# Nanobody substitutions against a RelE/ParE family toxin

The target is a type II toxin-antitoxin system RelE/ParE family toxin from Actinomycetes.

Target sequence: MELEPEVRDWLEQLPTERFATAAFYIDLLAEQGPLLSEPYTRQLDRKLRELRFHLDRQAVRVTYWIASGRRIVLLTVFVKTRRREDHAIERARRALAR

Starting nanobody, numbered sequentially along the chain: QVKLEESGGGLVQAGGSLRLSCAASGRTISRLRVGWFRQTPGKERELVAAIDGVGGITHYADSVKGRFTISRDNAKSTVYLQMNSLKPEDTAVYYCAAKRPLSSSRYWGPGTQVTVSS

A model of the two together, with the target as the first chain:
Amino acid sequence: MELEPEVRDWLEQLPTERFATAAFYIDLLAEQGPLLSEPYTRQLDRKLRELRFHLDRQAVRVTYWIASGRRIVLLTVFVKTRRREDHAIERARRALAR
Amino acid sequence: QVKLEESGGGLVQAGGSLRLSCAASGRTISRLRVGWFRQTPGKERELVAAIDGVGGITHYADSVKGRFTISRDNAKSTVYLQMNSLKPEDTAVYYCAAKRPLSSSRYWGPGTQVTVSS
Repeated sequence: MELEPEVRDWLEQLPTERFATAAFYIDLLAEQGPLLSEPYTRQLDRKLRELRFHLDRQAVRVTYWIASGRRIVLLTVFVKTRRREDHAIERARRALAR
Repeated sequence: QVKLEESGGGLVQAGGSLRLSCAASGRTISRLRVGWFRQTPGKERELVAAIDGVGGITHYADSVKGRFTISRDNAKSTVYLQMNSLKPEDTAVYYCAAKRPLSSSRYWGPGTQVTVSS
């Protein structure tokens, strides 16, 4: 599993309980890979997917893709609102194009 | 490091119950993610249930939801799997595993056999 700096930095800022929750779902994704389906994940684009979970009352989304060799790469993270979702997906598309 | 040992396996009739224990030594399992996995011959290990080390968040495979309950007792450095309404399909070797959150390294127990007869 690989983390883009945005995701790593976001995780490092979390208080202990929120970090444990986020890490639980990220570890679940690492364990299940493509088998982890709705409601935990959603397909956004051809290769782009999102991991979904709550931290307290916040709906958190982590965008990711599965690279060749079955590596999971976490790209962006946001709390779901219409504006933040659109911006985060655009950032993830740019990261994929690199 | 952490050494894990499972116990509580055995033979039980369909509809019965078993409680598996995963005892840790070497260090506390506090703050560790712990999971129960099971494996039948010729198949890969599958995740049955997982529990986080802090907030008590749990996850269950669809095939065991409503029948199995994972819990932890940090004072005893032990994680439990309560298995109710057992079916022959639950027959497998059950393994507990522990890891630090986000770590690539995982500690495994040697496993305990659960056999459910019809």

Every structure and every effect on binding described here is predicted by computation, not measured.

## CDR contacts around target F24

What happens when the binder takes H59N in CDR2 and L102I in CDR3?

Prediction: The pair greatly destabilizes the complex. N59 preserves the histidine's hydrogen bond to target Y40 and its contact with F24 and L28, but no longer rests against Y40. I102 keeps the backbone hydrogen bond to target D27 while losing F19, which binder P101 now meets. Binder V54 also leaves target A20. Poorer nonpolar packing may be the cost, though neither substitution can be blamed alone.

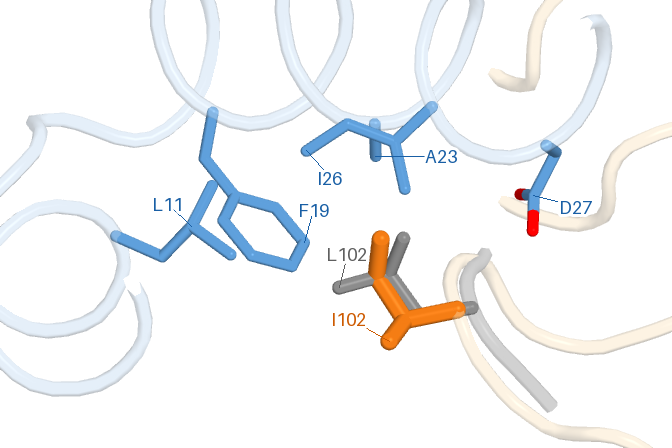
L102I near target L11, F19, A23, I26 and D27, with the old side chain gray, the new one orange and target residues blue. Each close-up shows one of several predicted models, with close polar atoms joined by dashes; a bond that most other predictions lack is treated as absent in the text.

How does I57L, in the binder's CDR2, compare with the starting design?

Prediction: Stability is essentially unchanged. Leucine stays against target F24 and trades Y25 for T21. Elsewhere, binder A50 loses F24 and binder E44 gains a salt bridge with target R70. Either isomer seems to suit this patch, and the starting design remains the incumbent, the best design so far.

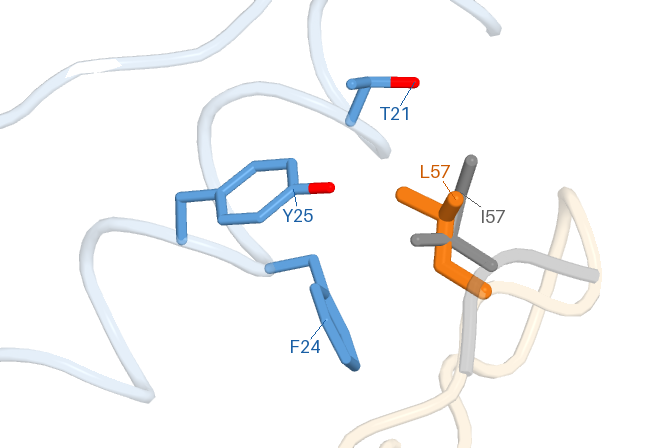
I57L beside target T21, F24 and Y25.

What does R33K do in the binder's CDR1?

Prediction: It destabilizes the complex by a wide margin. Like arginine, lysine lies against target F24 and D27 and forms a salt bridge with E31, but the hydrogen bond to the F24 backbone disappears. Keeping the charge is not enough, and that lost bond does not by itself explain so large an effect.

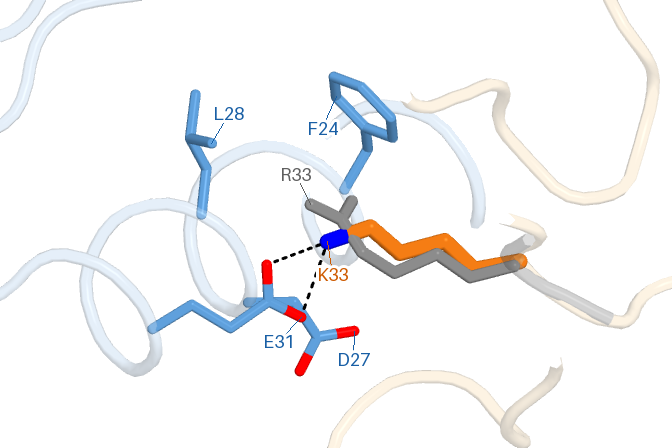
R33K with target F24, D27, L28 and E31.

What follows from D52W in the binder's CDR2?

Prediction: The complex becomes far less stable. Aspartate sits against target F24, whereas tryptophan meets A23 and D27 and hydrogen-bonds to D27, with the nanobody in a different pose. The bulky indole probably cannot fit the original arrangement.

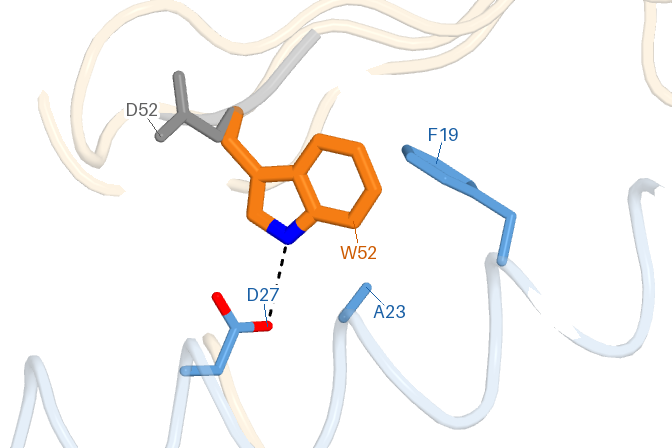
D52W with target F19, A23 and D27, the old binder laid onto the new pose.

## CDR3 and its neighboring loops

What is the effect of R100G in the binder's CDR3?

Prediction: It destabilizes the complex. Both arginine and glycine only graze target D27. Binder P101 gains contact with target F19, and binder R33 loses its hydrogen bond to the F24 backbone. With so little direct contact at stake, one possibility is that glycine loosens the loop.

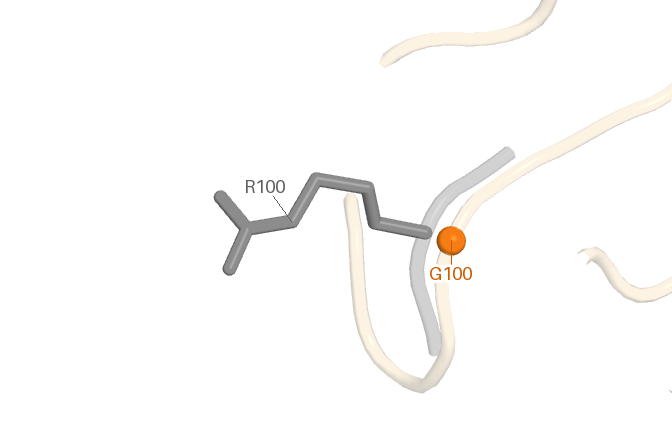
R100G, with no target residue close enough to be drawn.

How does the binder fare with R31T in CDR1 and R100L in CDR3?

Prediction: Together they lower the stability of the complex. Binder R31 brushes target T16 and R100 brushes D27, while neither replacement holds a lasting contact. Such faint interactions do not explain the result, nor do they show which substitution matters.

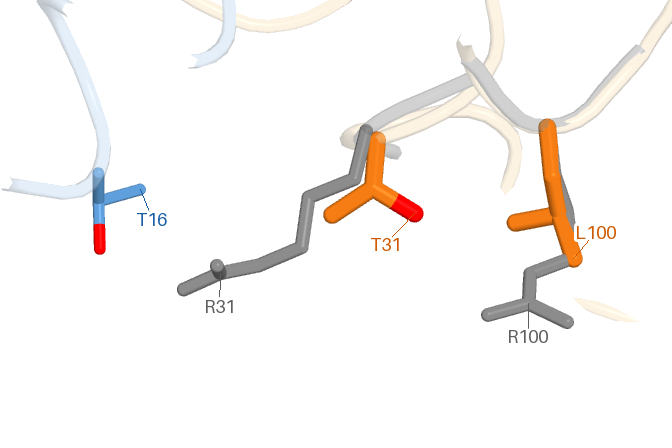
R100L and R31T, with target T16.

What if the binder's CDR2 carries both D52Q and I57F?

Prediction: This candidate destabilizes the complex. Q52 retains target F24 and adds a hydrogen bond to the A20 backbone, while F57 retains F24 and exchanges Y25 for T21. Binder H59 gains a hydrogen bond to target Q32, and binder A50 loses F24. The larger side chains might crowd this area, but the contacts offer no clear cause.

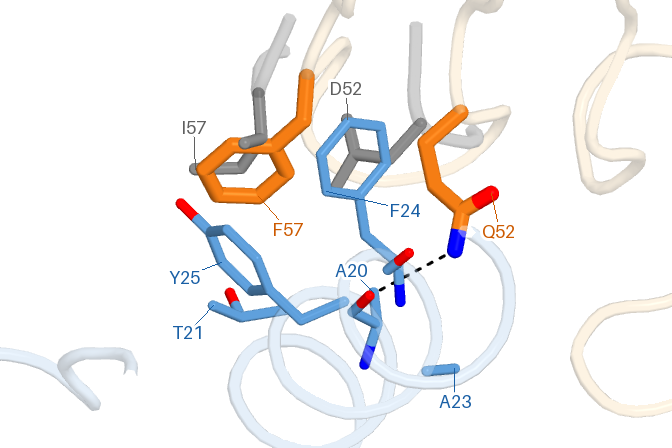
I57F and D52Q among target A20, T21, A23, F24 and Y25.

What comes of pairing H59E in the binder's CDR2 with P101Y in CDR3?

Prediction: The complex is severely destabilized, and the nanobody cannot be placed reliably. In the incumbent, H59 nestles among target F24, L28 and Y40, and P101 lightly touches F19, A23 and D27. A charge in a largely nonpolar site could be costly, as could losing the proline, but the new contacts are unknown.

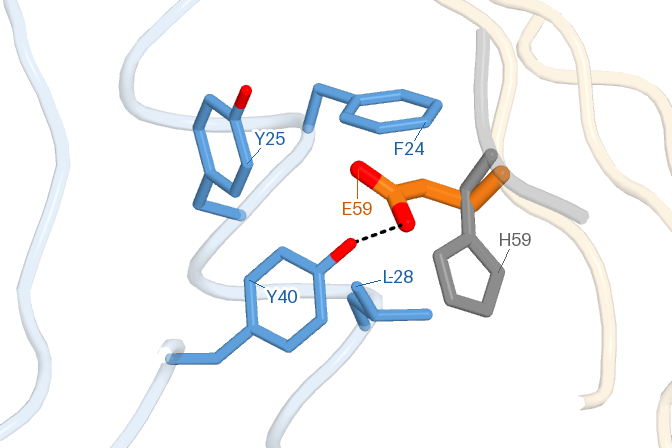
H59E with target F24, Y25, L28 and Y40.

And what does P101L do to the binder's CDR3 by itself?

Prediction: A large loss of stability results. Leucine lies against target F19, A20 and A23, where proline only skims the surface, so the contacts do not explain the loss. Proline restricts the backbone, and its role may be to shape the loop that presents binder L102.

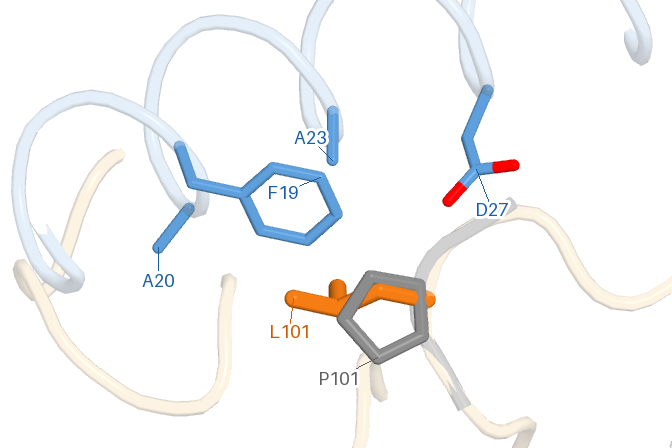
P101L against target F19, A20, A23 and D27.

How does the complex respond to R100Q in the binder?

Prediction: Stability stays about level, and the incumbent is kept. Glutamine gives up arginine's glancing contact with target D27, so neither that contact nor the positive charge seems essential. Considering the glycine result, a long polar side chain may help the loop itself.

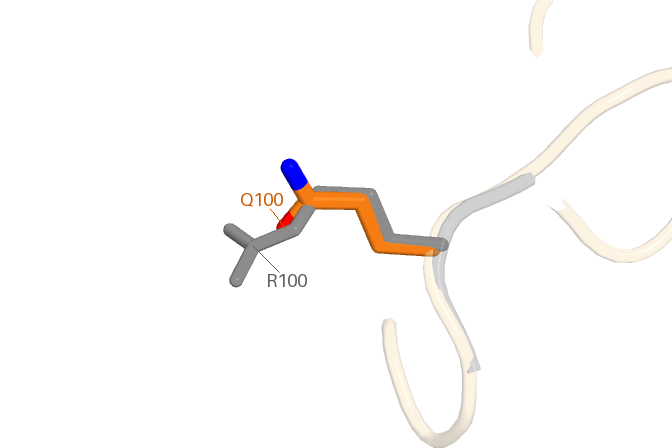
R100Q, with no target residue within drawing range.

What happens when I57L in the binder's CDR2 is joined by K99Y in CDR3?

Prediction: The combination strongly destabilizes the complex. L57 again trades target Y25 for T21. Y99 touches target D27 but cannot form lysine's salt bridge. Binder R33 switches its salt bridge from target E31 to D27 and loses its bond to the F24 backbone. Binder R106 draws back from close packing with E31, and H59 gains a hydrogen bond to target Q32. Since I57L alone is neutral, K99Y is the likely cause, perhaps by upsetting the charge pairing around D27.

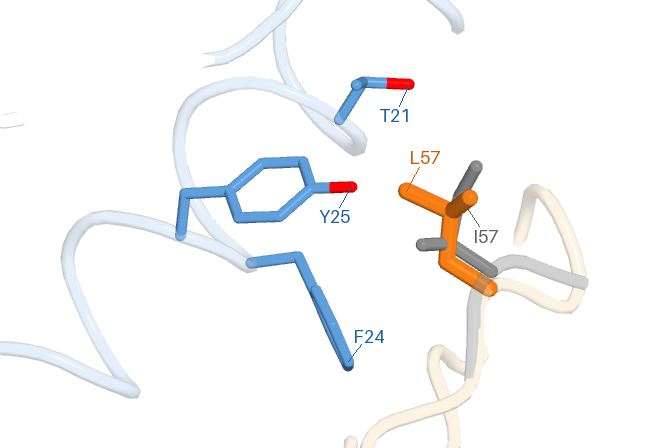
I57L next to target T21, F24 and Y25.

What about P101E in the binder's CDR3?

Prediction: Glutamate destabilizes the complex. It makes fuller contact with target F19 and A23 than proline does, while binder V54 loses target A20. Both polar and nonpolar replacements therefore fare badly despite added contact, which supports a structural role for the proline.

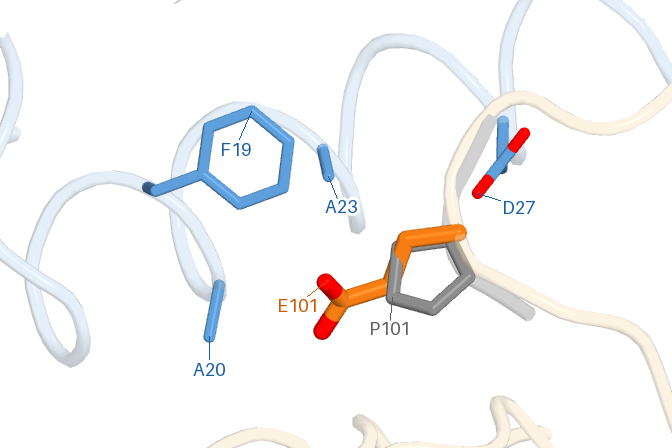
P101E near target F19, A20, A23 and D27.

What do R33N in the binder's CDR1 and S103H in CDR3 do together?

Prediction: They make little difference to stability, so the incumbent stands. N33 hydrogen-bonds to target D27 in place of arginine's interactions with F24, D27 and E31. H103, like serine, only grazes D27. Binder framework residue L47 gains target E31, R106 loses its packing there, and V54 leaves target A20. Position 33 can evidently do without a charge, at least alongside H103.

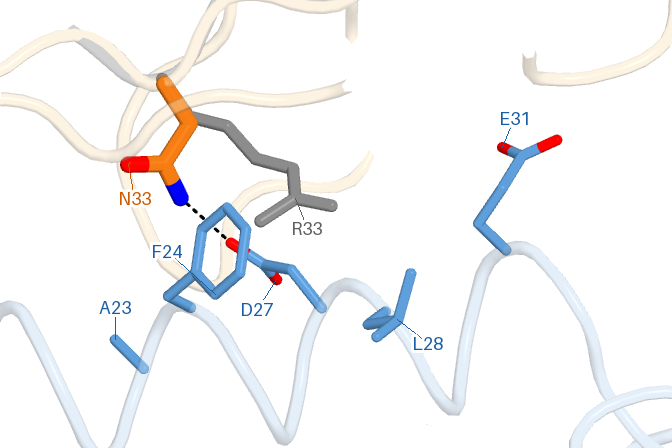
R33N with target A23, F24, D27, L28 and E31.

## CDR2 and the target surface from T16 to E31

What does G53F bring to the binder's CDR2?

Prediction: It stabilizes the complex, and this candidate becomes the incumbent. Glycine has no persistent target contact, whereas the phenyl ring settles against target T16, F19 and A20. Binder P101 also closes on F19, although R33 loses its hydrogen bond to the target F24 backbone. Covering a mostly nonpolar patch probably accounts for the gain.

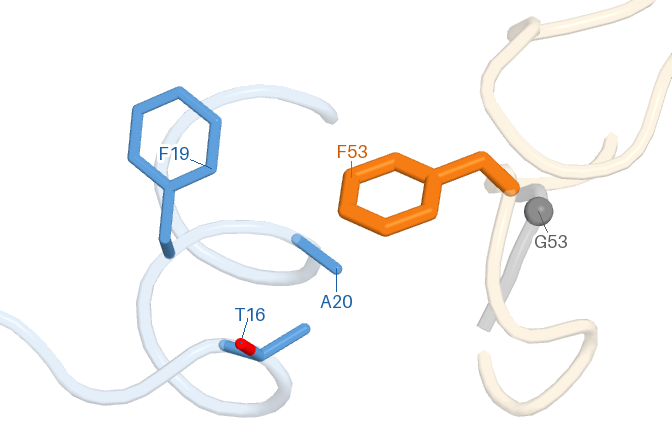
G53F beside target T16, F19 and A20.

With F53 in place, how do D52T in the binder's CDR2 and R106Y in CDR3 fare?

Prediction: Stability falls sharply, and no dependable pose emerges. In the incumbent, D52 rests against target F24 and R106 forms a salt bridge with target E31. Tyrosine cannot supply that charge, and threonine might disturb CDR2, but their effects cannot be separated.

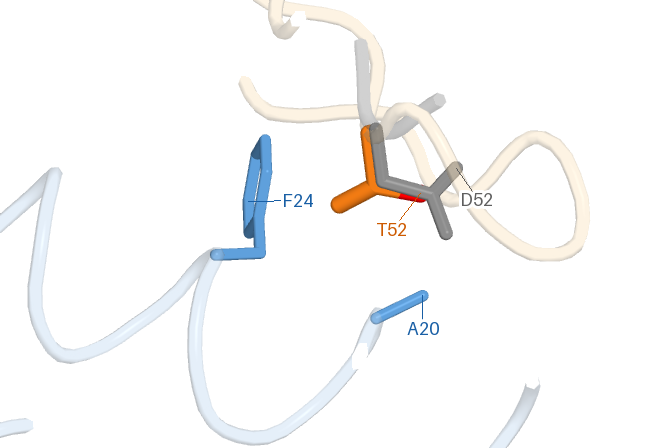
D52T near target A20 and F24, the variant laid onto the earlier design's pose.

What results from R33Q in the binder's CDR1 together with G56R in CDR2?

Prediction: The pair stabilizes the complex and is carried forward with F53 in the new incumbent. Q33 gives up the salt bridge to target E31, stays against F24 and D27, and hydrogen-bonds to both D27 and the F24 backbone. Binder R56 forms salt bridges with target E17 and D56, where glycine made no lasting contact. Binder framework residue F37 now lies against target E31, while R106 keeps only its salt bridge there. Either the amide's bonding or the new charge pairing could help, and neither is tested alone.

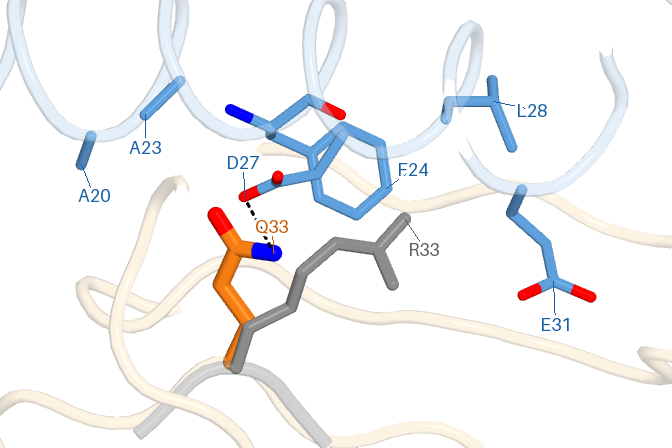
R33Q among target A20, A23, F24, D27, L28 and E31.

Does T58G in the binder's CDR2 change anything?

Prediction: The complex is about as stable as before, and the incumbent keeps T58. Threonine and glycine each make only passing contact with target F24, suggesting that this side chain contributes little.

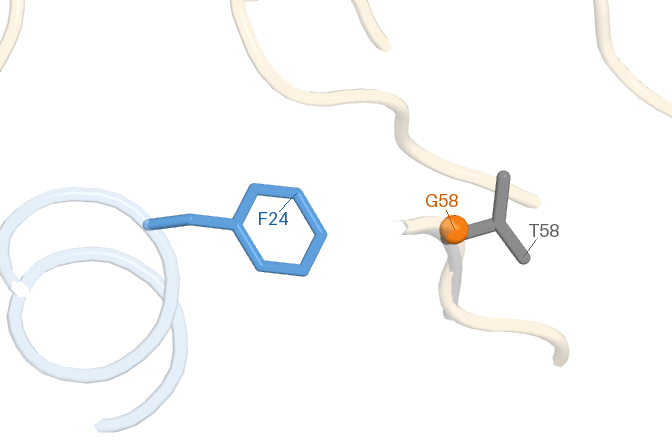
T58G near target F24.

How does V54L in the binder's CDR2 compare with the incumbent?

Prediction: There is no appreciable change in stability, so V54 stays. Leucine keeps valine's contact with target A20 and extends to E17. The extra reach seems to add little once A20 is covered.

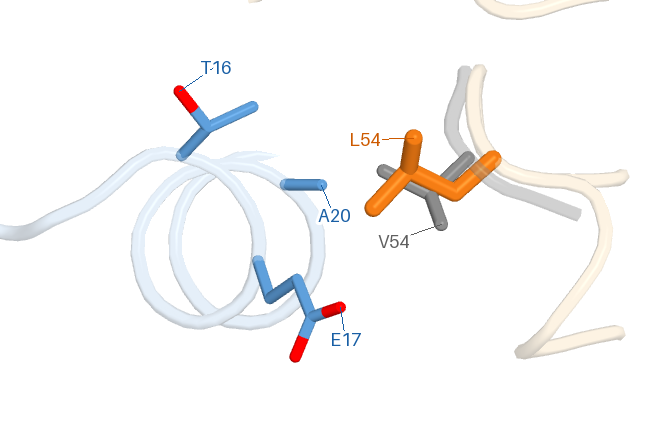
V54L with target T16, E17 and A20.

What is the outcome of A50R and V54G in the binder's CDR2?

Prediction: These substitutions markedly destabilize the complex. R50 remains against target F24 and adds a salt bridge with E31. G54 loses target A20, and neighboring binder F53 slips off target F19. Arginine may be too large for alanine's space, or glycine may leave F53 unsupported. Either way, the new salt bridge does not compensate.

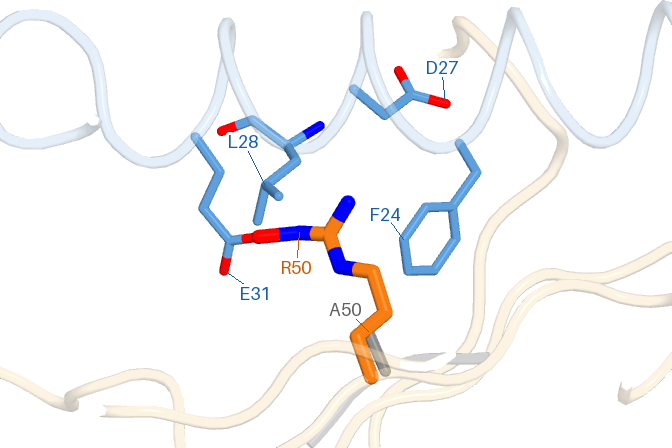
A50R with target F24, D27, L28 and E31.

## What the target wants from a binder

The best design overall carries R33Q, G53F and G56R. It is predicted to form a more stable complex than the starting nanobody, with a confidently modelled interface.

Final sequence: QVKLEESGGGLVQAGGSLRLSCAASGRTISRLQVGWFRQTPGKERELVAAIDFVGRITHYADSVKGRFTISRDNAKSTVYLQMNSLKPEDTAVYYCAAKRPLSSSRYWGPGTQVTVSS

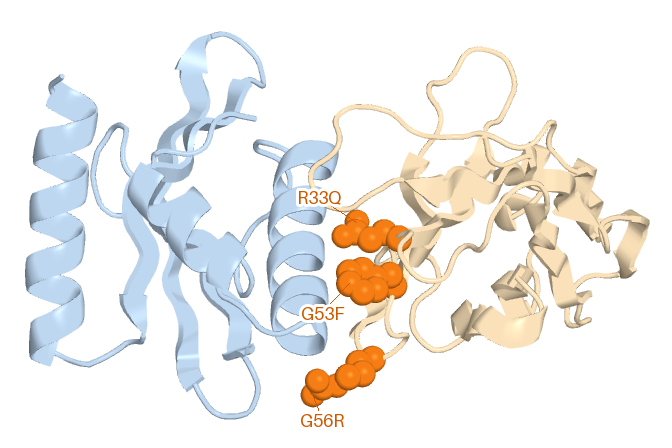
The whole final complex, with the target pale blue, the binder pale orange and side chains that differ from the start as orange spheres.

The predictions favor close, largely nonpolar coverage of the target's helical face. Target F24 is central, surrounded by binder Q33, A50, D52, I57 and H59. Position 57 accepts isoleucine or leucine, while A50, D52 and H59 are best kept, though the evidence for A50 and H59 comes only from paired substitutions. Around target F19 and A20, the favored residues are an aromatic F53, valine or leucine at 54, and P101 followed by L102, which also reaches target A23 and I26.

The target's acidic residues favor well-placed partners: binder K99 for D27, R106 for E31, and R56 for E17 and D56. Glutamine at 33, favored in combination with R56, hydrogen-bonds to target D27 and the F24 backbone. Binder position 58 tolerates glycine, and position 100 tolerates glutamine.

The predictions argue against lysine at 33, bulk at 52, glycine at 100, replacing P101 and removing the charge at 99. Added contacts alone are a poor guide, since several candidates gain them and are still predicted to destabilize the complex.